Client: My target is a PqqD family protein from Methanosarcina mazei, or possibly one domain of it, and my binder is a nanobody.

Target sequence: MSSNSEKEKMESYFYKIKSKRPEITALAWMADSHYNNIIIKIEGTGVKIVLDSIESSIWKLIFEGFITAEQLINFADENGFDMEKTVRILYNMEKEKIISLRSNSIWNEEV

Starting nanobody: QVQLQESGGGLVQAGGSLRLSCAASGTTIGILITGWYRQAPGKERELVASITIDGSTNYADSVKGRFTISRDNAKNTVYLQMNSLKPEDTAVYYCAVGRTKTLSGRYIYDYWGQGTQVTVSS

The two are predicted to dock like this:
Amino acid sequence: MSSNSEKEKMESYFYKIKSKRPEITALAWMADSHYNNIIIKIEGTGVKIVLDSIESSIWKLIFEGFITAEQLINFADENGFDMEKTVRILYNMEKEKIISLRSNSIWNEEV
Amino acid sequence: QVQLQESGGGLVQAGGSLRLSCAASGTTIGILITGWYRQAPGKERELVASITIDGSTNYADSVKGRFTISRDNAKNTVYLQMNSLKPEDTAVYYCAVGRTKTLSGRYIYDYWGQGTQVTVSS
């Protein structure tokens, strides 16, 4: 449940990451077709993260390789996913170290 | 076979303290997410505290600042230090372990102990 403090935290986070490129850093993950869920194994611990339907959709978008976090968030919004929730999902994925937010290369080329 | 044995419950006066222990066998708690839950009569079981493999902790708002979860990997035991106890803390306390969590941090537990009663009198 969001508070004003949590909303401000997510807004600050969004401005920090919007020009960065999300990339998957987890080494082992799978799609569970029965539940339409992504299951991610945390390297070195054996802990699993189970993504819900919306989170799994965001994960697949990251896997497909959007240019920036802002572009991903806008695309998600155009497809009916709440922008603030999408930002929170990215925050949690970075916190869990299953994605990284990358700056552009020194040549400013698409990765 | 994984087994969890809680101990340390009992009757205590309001304002008092108890330390609950959860000894694990058949598994290594250092590779598991562990947590304490409680259930008062007629109520749903609720999360009290949890600790991840890397030592990150989470607490229910009702116990923040009063309860501390900790882990001793050498003894394969997880603890719940309960200070400033209140009558509303009265419940059966269960420890639980698992390897799965949601992205938001809610744990899914595979194994549960039988519980230990904590009763806080006013």

Where is the site?

Consultant: Numbering each chain sequentially, with no antibody scheme, it spans the target's strand residues G46 to L51, loop residues T45 and I98, and helical residues E55, I89, N92, M93 and E96. Every structure and outcome here is computed, and none has been checked by experiment.

The nanobody's CDR3 runs along the strand. Its R99 and K101 form backbone hydrogen bonds with target K48, and K101 adds one with V50 and a salt bridge to E96. Binder L103 nestles among target I49, L51, E55, I89, N92 and M93. Each mutant is compared with the parent, the best design so far.

Client: What do T100N, K101S, T102S and S104G do?

Consultant: These CDR3 changes are predicted to impair binding severely, leaving no reliable pose. In the parent, T100 rests against target V50, while T102 and S104 only graze the site. Serine cannot reproduce K101's reach to target E96, a plausible cost, though no change is isolated.

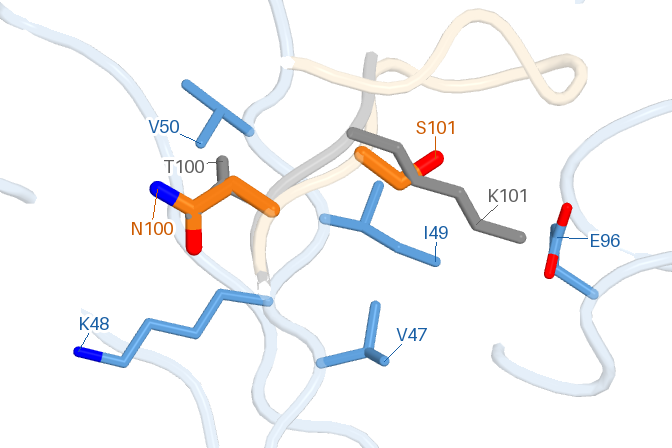
Binder changes K101S and T100N near target K48, I49, V50 and E96, with old side chains gray, new ones orange and target residues blue. Throughout, dashed lines are the polar contacts of just the one model drawn; the text follows the consensus of the predictions, so the two can differ.

Client: And I53A, T100H, K101P and L103K?

Consultant: The mutant is a far poorer predicted binder and cannot be placed with confidence. Proline lacks the backbone NH used in strand pairing, and lysine brings a charge to L103's largely hydrophobic pocket. Either could outweigh shortening I53, which meets target T45 and V47 from CDR2.

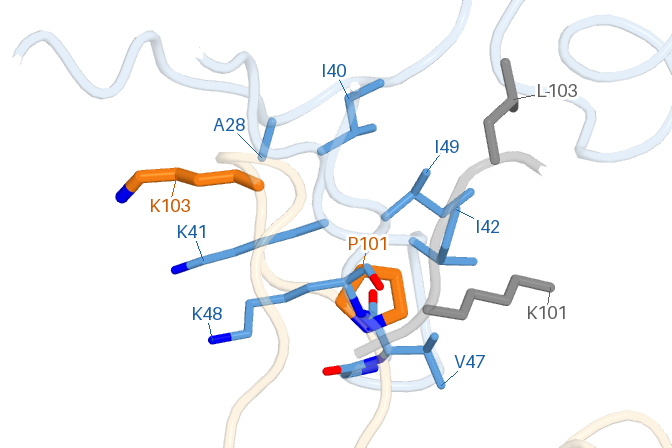
L103K and K101P laid onto the parent's pose, near target I40, I42, V47, K48 and I49.

Client: How about T100A with S104K?

Consultant: Predicted binding is essentially unchanged, so the parent stays. Binder residue 100 trades contact with target V50 for K48, while binder I108 takes up V50. K104 makes no lasting contact, whereas serine brushed target N92. Threonine at 100 thus seems dispensable here.

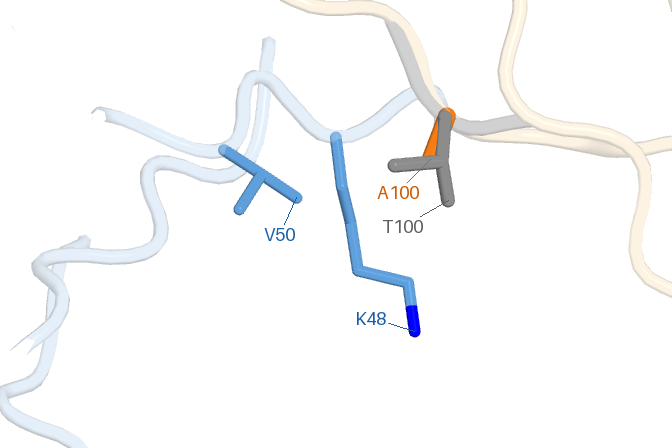
T100A beside target K48 and V50.

Client: What happens with T28I, I53S, R99H and R106E?

Consultant: The modelled interface improves, and this mutant becomes the parent, with all four changes. H99 keeps the backbone bond to target K48 and now also lies against that residue. Binder T100 gains contact with K48 too, and L32 in CDR1 meets target V47, while S53 gives up isoleucine's contacts. Positions 28 and 106 have no stable contact before or after. Replacing arginine beside a target lysine may ease repulsion, but no single change can take the credit.

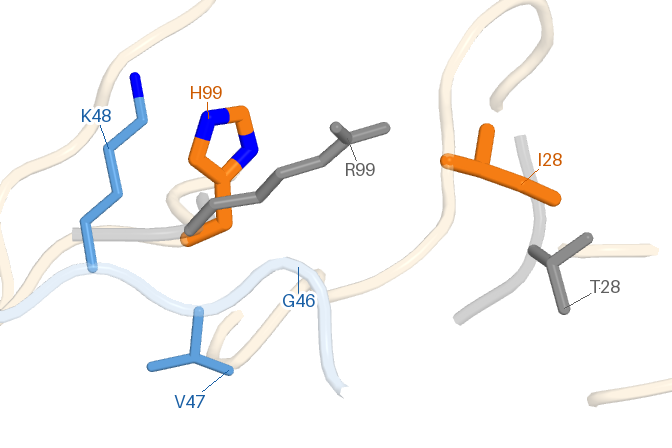
R99H and T28I, with target G46, V47 and K48.

Client: What about H99W and T102I?

Consultant: Together they make a much poorer predicted binder, without a dependable pose. Tryptophan may be too bulky where histidine lies against target K48. Alternatively, isoleucine may disturb the loop at 102, where threonine only skims target I49 and V50.

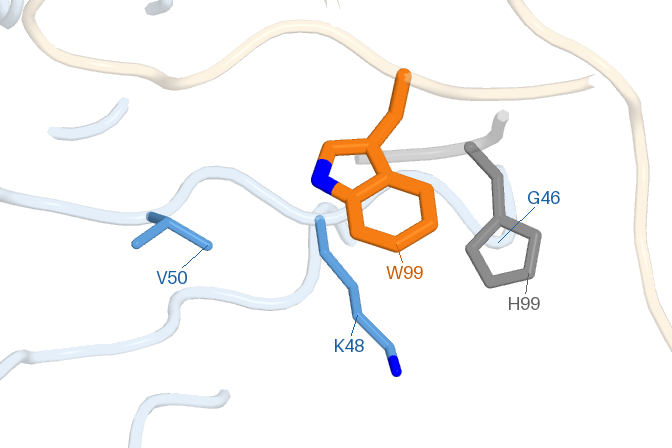
H99W laid onto the parent's pose, near target G46, K48 and V50.

Client: Suppose I combine G30D and T100N?

Consultant: The modelled interface deteriorates sharply. In CDR1, G30 forms a backbone hydrogen bond with target T45; aspartate loses it and merely grazes G46. N100 keeps target V50 but lets go of K48, and binder H99 loses its backbone bond there. Although K101 picks up target V47, the strand pairing appears to loosen.

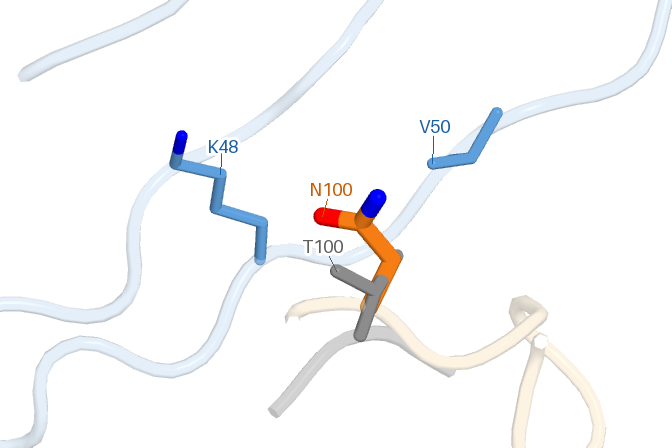
T100N beside target K48 and V50.

Client: And G30L with T100I?

Consultant: That pair is predicted to impair binding. L30 retains the bond to target T45 and adds contact with T45 and V47, while I100 keeps K48 but loses V50. The lost contact may matter, though T100A loses it without evident cost, so the contacts do not fully explain this.

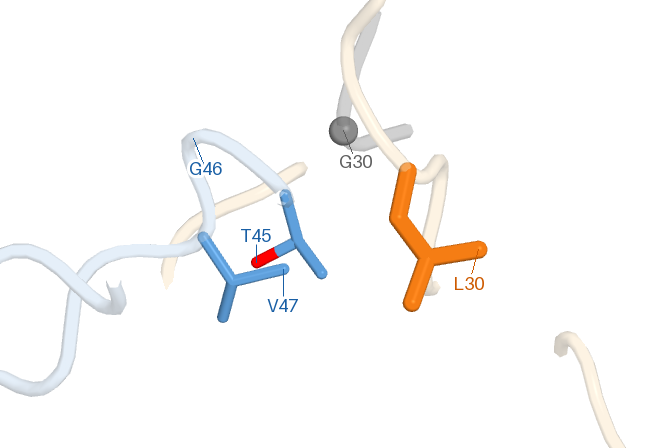
G30L beside target T45, G46 and V47.

Client: What do T100S and L103F give?

Consultant: A far poorer predicted binder, with no trustworthy pose. Serine removes a methyl group near target K48 and V50, and phenylalanine puts a rigid ring into leucine's pocket. Since alanine is tolerated at 100 in the starting design, I suspect the ring, without being able to separate them.

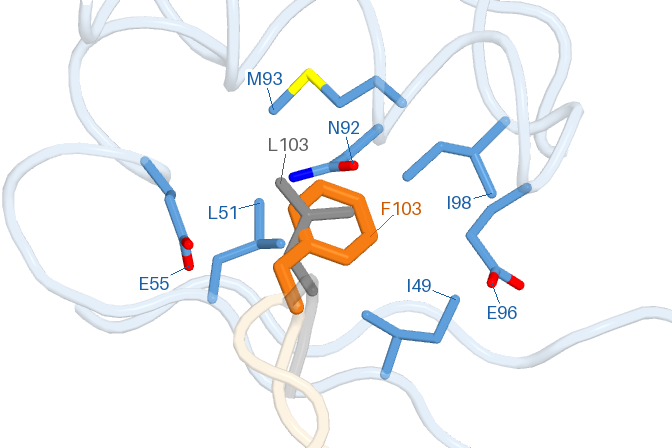
L103F among target I49, L51, E55, N92 and M93.

Client: How do G30R and K101E fare?

Consultant: They are predicted to impair binding greatly. E101 keeps the backbone bonds to target K48 and V50, but the salt bridge becomes a pair of negative charges close together at E96, which probably repel. R30 touches target T45 and V47 yet loses glycine's backbone bond. Binder L103 also slips away from target I89, and a new bond from H99 to target G46 does not compensate.

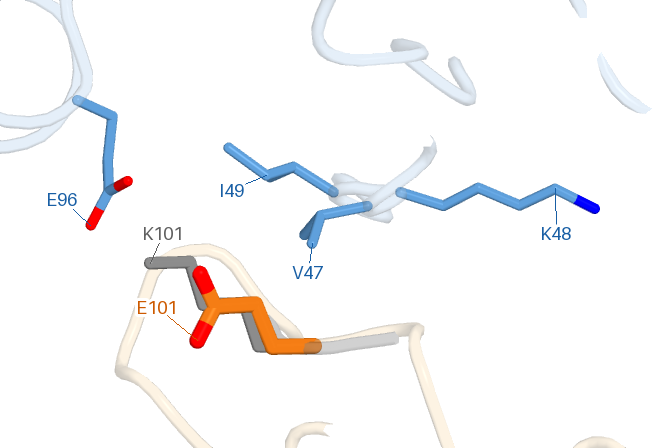
K101E near target V47, K48, I49 and E96.

Client: What about I29L, L32F, H99K and L103Y?

Consultant: The modelled interface deteriorates drastically, and the pose becomes uncertain. Tyrosine may overfill L103's pocket, and K99 puts a positive charge near target K48, although the starting arginine holds a pose there. The CDR1 changes also reshape side chains facing target T45 to V47, so blame cannot be assigned.

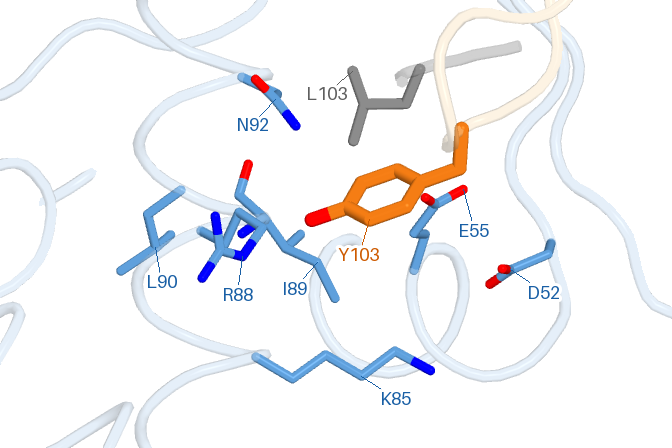
L103Y laid onto the parent's pose, near target E55, K85, R88, I89 and N92.

Client: And I29V with L103G?

Consultant: This is a poorer predicted binder. V29 brushes target T45 and G46 just as isoleucine does. G103 gains a backbone bond to target V50 but gives up all of leucine's pocket contacts, and binder K101 loses target I49. The vacated pocket is the likelier cost.

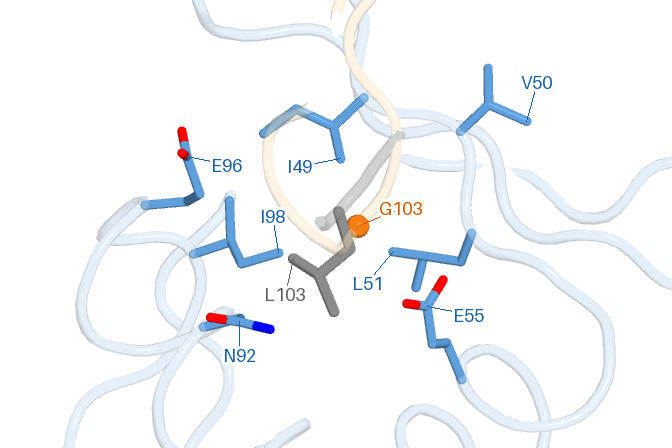
L103G near target I49, V50, L51, E55 and N92.

Client: What comes of H99E, K101M, T102I and L103S?

Consultant: Predicted binding is much weaker, and no convincing pose emerges. Methionine cannot form K101's salt bridge with target E96, and serine is small and polar for L103's pocket. Glutamate at 99 could in principle attract target K48, but any such benefit is hidden here.

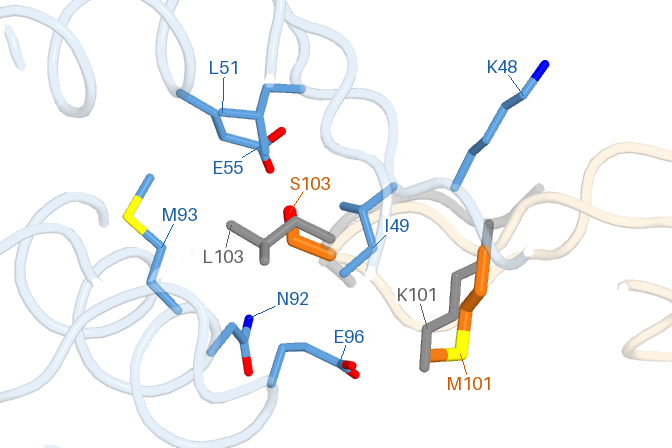
L103S and K101M laid onto the parent's pose, near target I49, L51, M93 and E96.

Client: How about I29F and T34S?

Consultant: This mutant is a better predicted binder, and both changes carry into the new parent. F29 only grazes target T45 and G46, as isoleucine does, and residue 34 has no lasting contact either way. The gain appears at binder H99, which now hydrogen-bonds to the backbone of target G46. The changes may help the loops settle, but their own contacts do not explain the result.

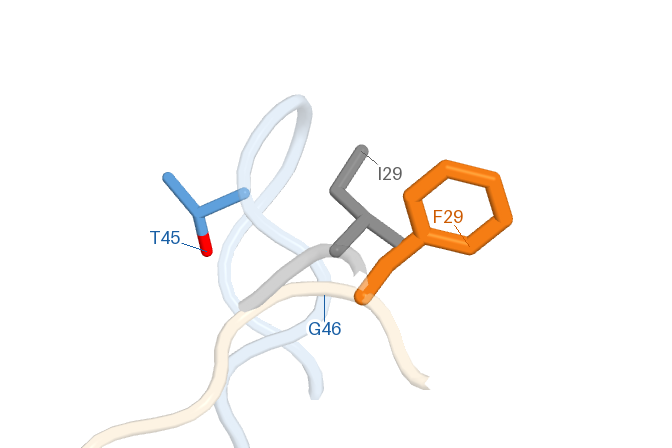
I29F beside target T45 and G46.

Client: What do H99Y and T102L do?

Consultant: They are predicted to impair binding heavily, with no reliable placement. Tyrosine probably cannot reproduce histidine's geometry toward target G46. Leucine adds hydrophobic bulk at 102, near target I49 and V50, and could also contribute.

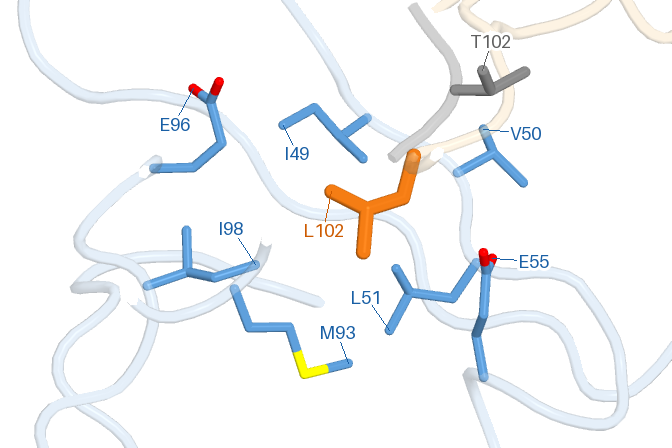
T102L near target I49, V50 and L51.

Client: And L32I with T100V?

Consultant: The modelled interface deteriorates markedly. I32 still touches target V47, and V100 still touches K48 and V50. However, binder G30 loses its bond to target T45, and H99 its bond to G46. Even similar side chains can apparently shift neighbouring residues out of hydrogen-bonding position.

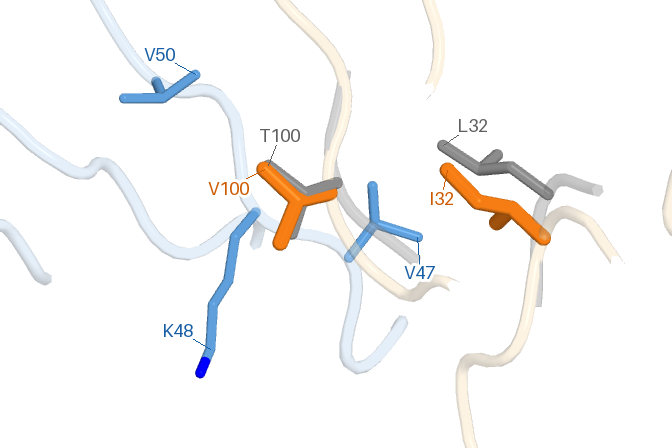
T100V and L32I against target V47, K48 and V50.

Client: What about G30S, T100A, T102A and S104R?

Consultant: The result is a much poorer predicted binder. S30 bonds to the backbone of target T45, replacing glycine's backbone pairing. A100 loses target V50, A102 stays peripheral, and R104 approaches target K85, a like charge. Binder H99 loses target G46 and L103 loses I89, despite new contacts from L103 and I108 to V50. Repulsion may contribute, although the mutant with lysine at 104 holds level.

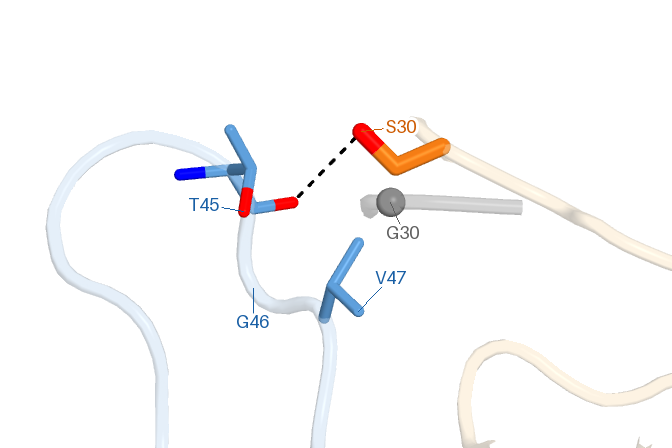
G30S beside target T45, G46 and V47.

Client: How do G30T, H99L, T100Y and T102N turn out?

Consultant: Predicted binding falls steeply. T30 loses target T45, and L99 loses the bonds to G46 and K48. Y100 extends its contacts to target I39, N102 remains marginal, and binder K101 gains V47 while L103 loses I49. Extra side-chain contact seems a poor trade for those hydrogen bonds.

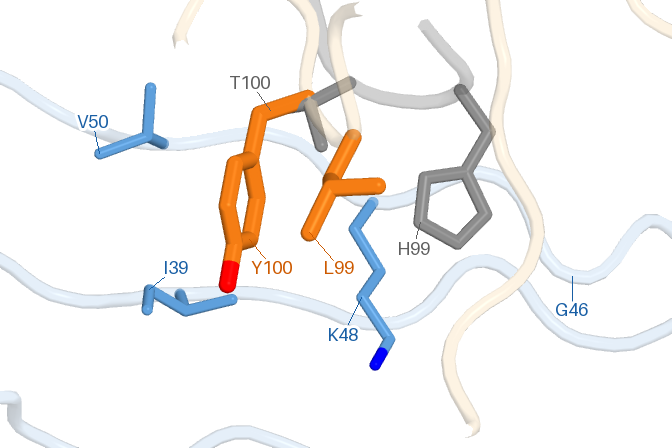
T100Y and H99L near target I39, G46, K48 and V50.

Client: And H99V, T102S, L103Y and I108W?

Consultant: The modelled interface deteriorates badly, leaving the pose unresolved. Valine has no side-chain donor for target G46, tyrosine again may crowd L103's pocket, and tryptophan adds bulk where I108 skims target V50. Their separate effects are unknown.

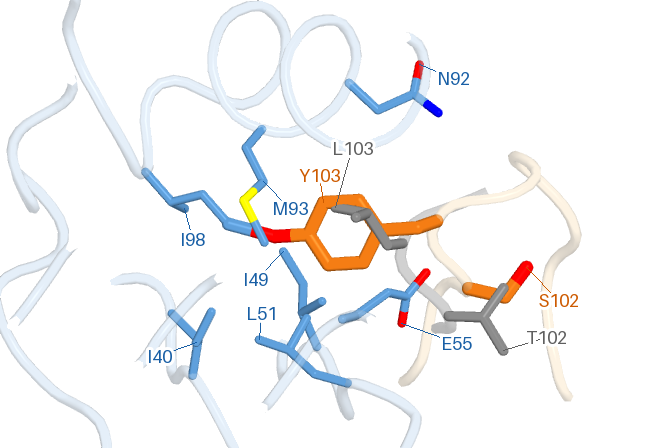
L103Y and T102S near target I49, L51, E55, N92 and M93.

Client: Which design is best overall?

Consultant: The one carrying T28I, I29F, T34S, I53S, R99H and R106E. It is a far better predicted binder than the start, with a confidently modelled interface.

Its sequence: QVQLQESGGGLVQAGGSLRLSCAASGTIFGILISGWYRQAPGKERELVASITSDGSTNYADSVKGRFTISRDNAKNTVYLQMNSLKPEDTAVYYCAVGHTKTLSGEYIYDYWGQGTQVTVSS

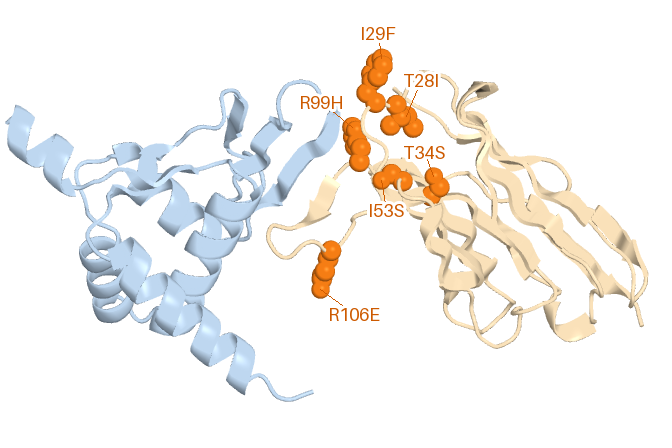
The final complex, with the target pale blue, the binder pale orange and side chains that differ from the start as orange spheres.

Client: So what does this target want?

Consultant: The predictions favor a CDR3 that pairs with the target strand through backbone bonds from 99 and 101 to K48 and V50. They favor histidine at 99 to reach target G46, lysine at 101 to meet E96, and leucine at 103 to fill the pocket between strand and helices. Threonine suits 100, against target K48 and V50. In CDR1, G30 bonds to target T45 and L32 covers V47.

Since the changes come in groups, the warnings are inferences. Avoid a negative charge at 101, aromatic, polar or tiny residues at 103, large rings at 99, and replacements at 30, 32 or 100 that disturb the hydrogen bonds along the target's strand.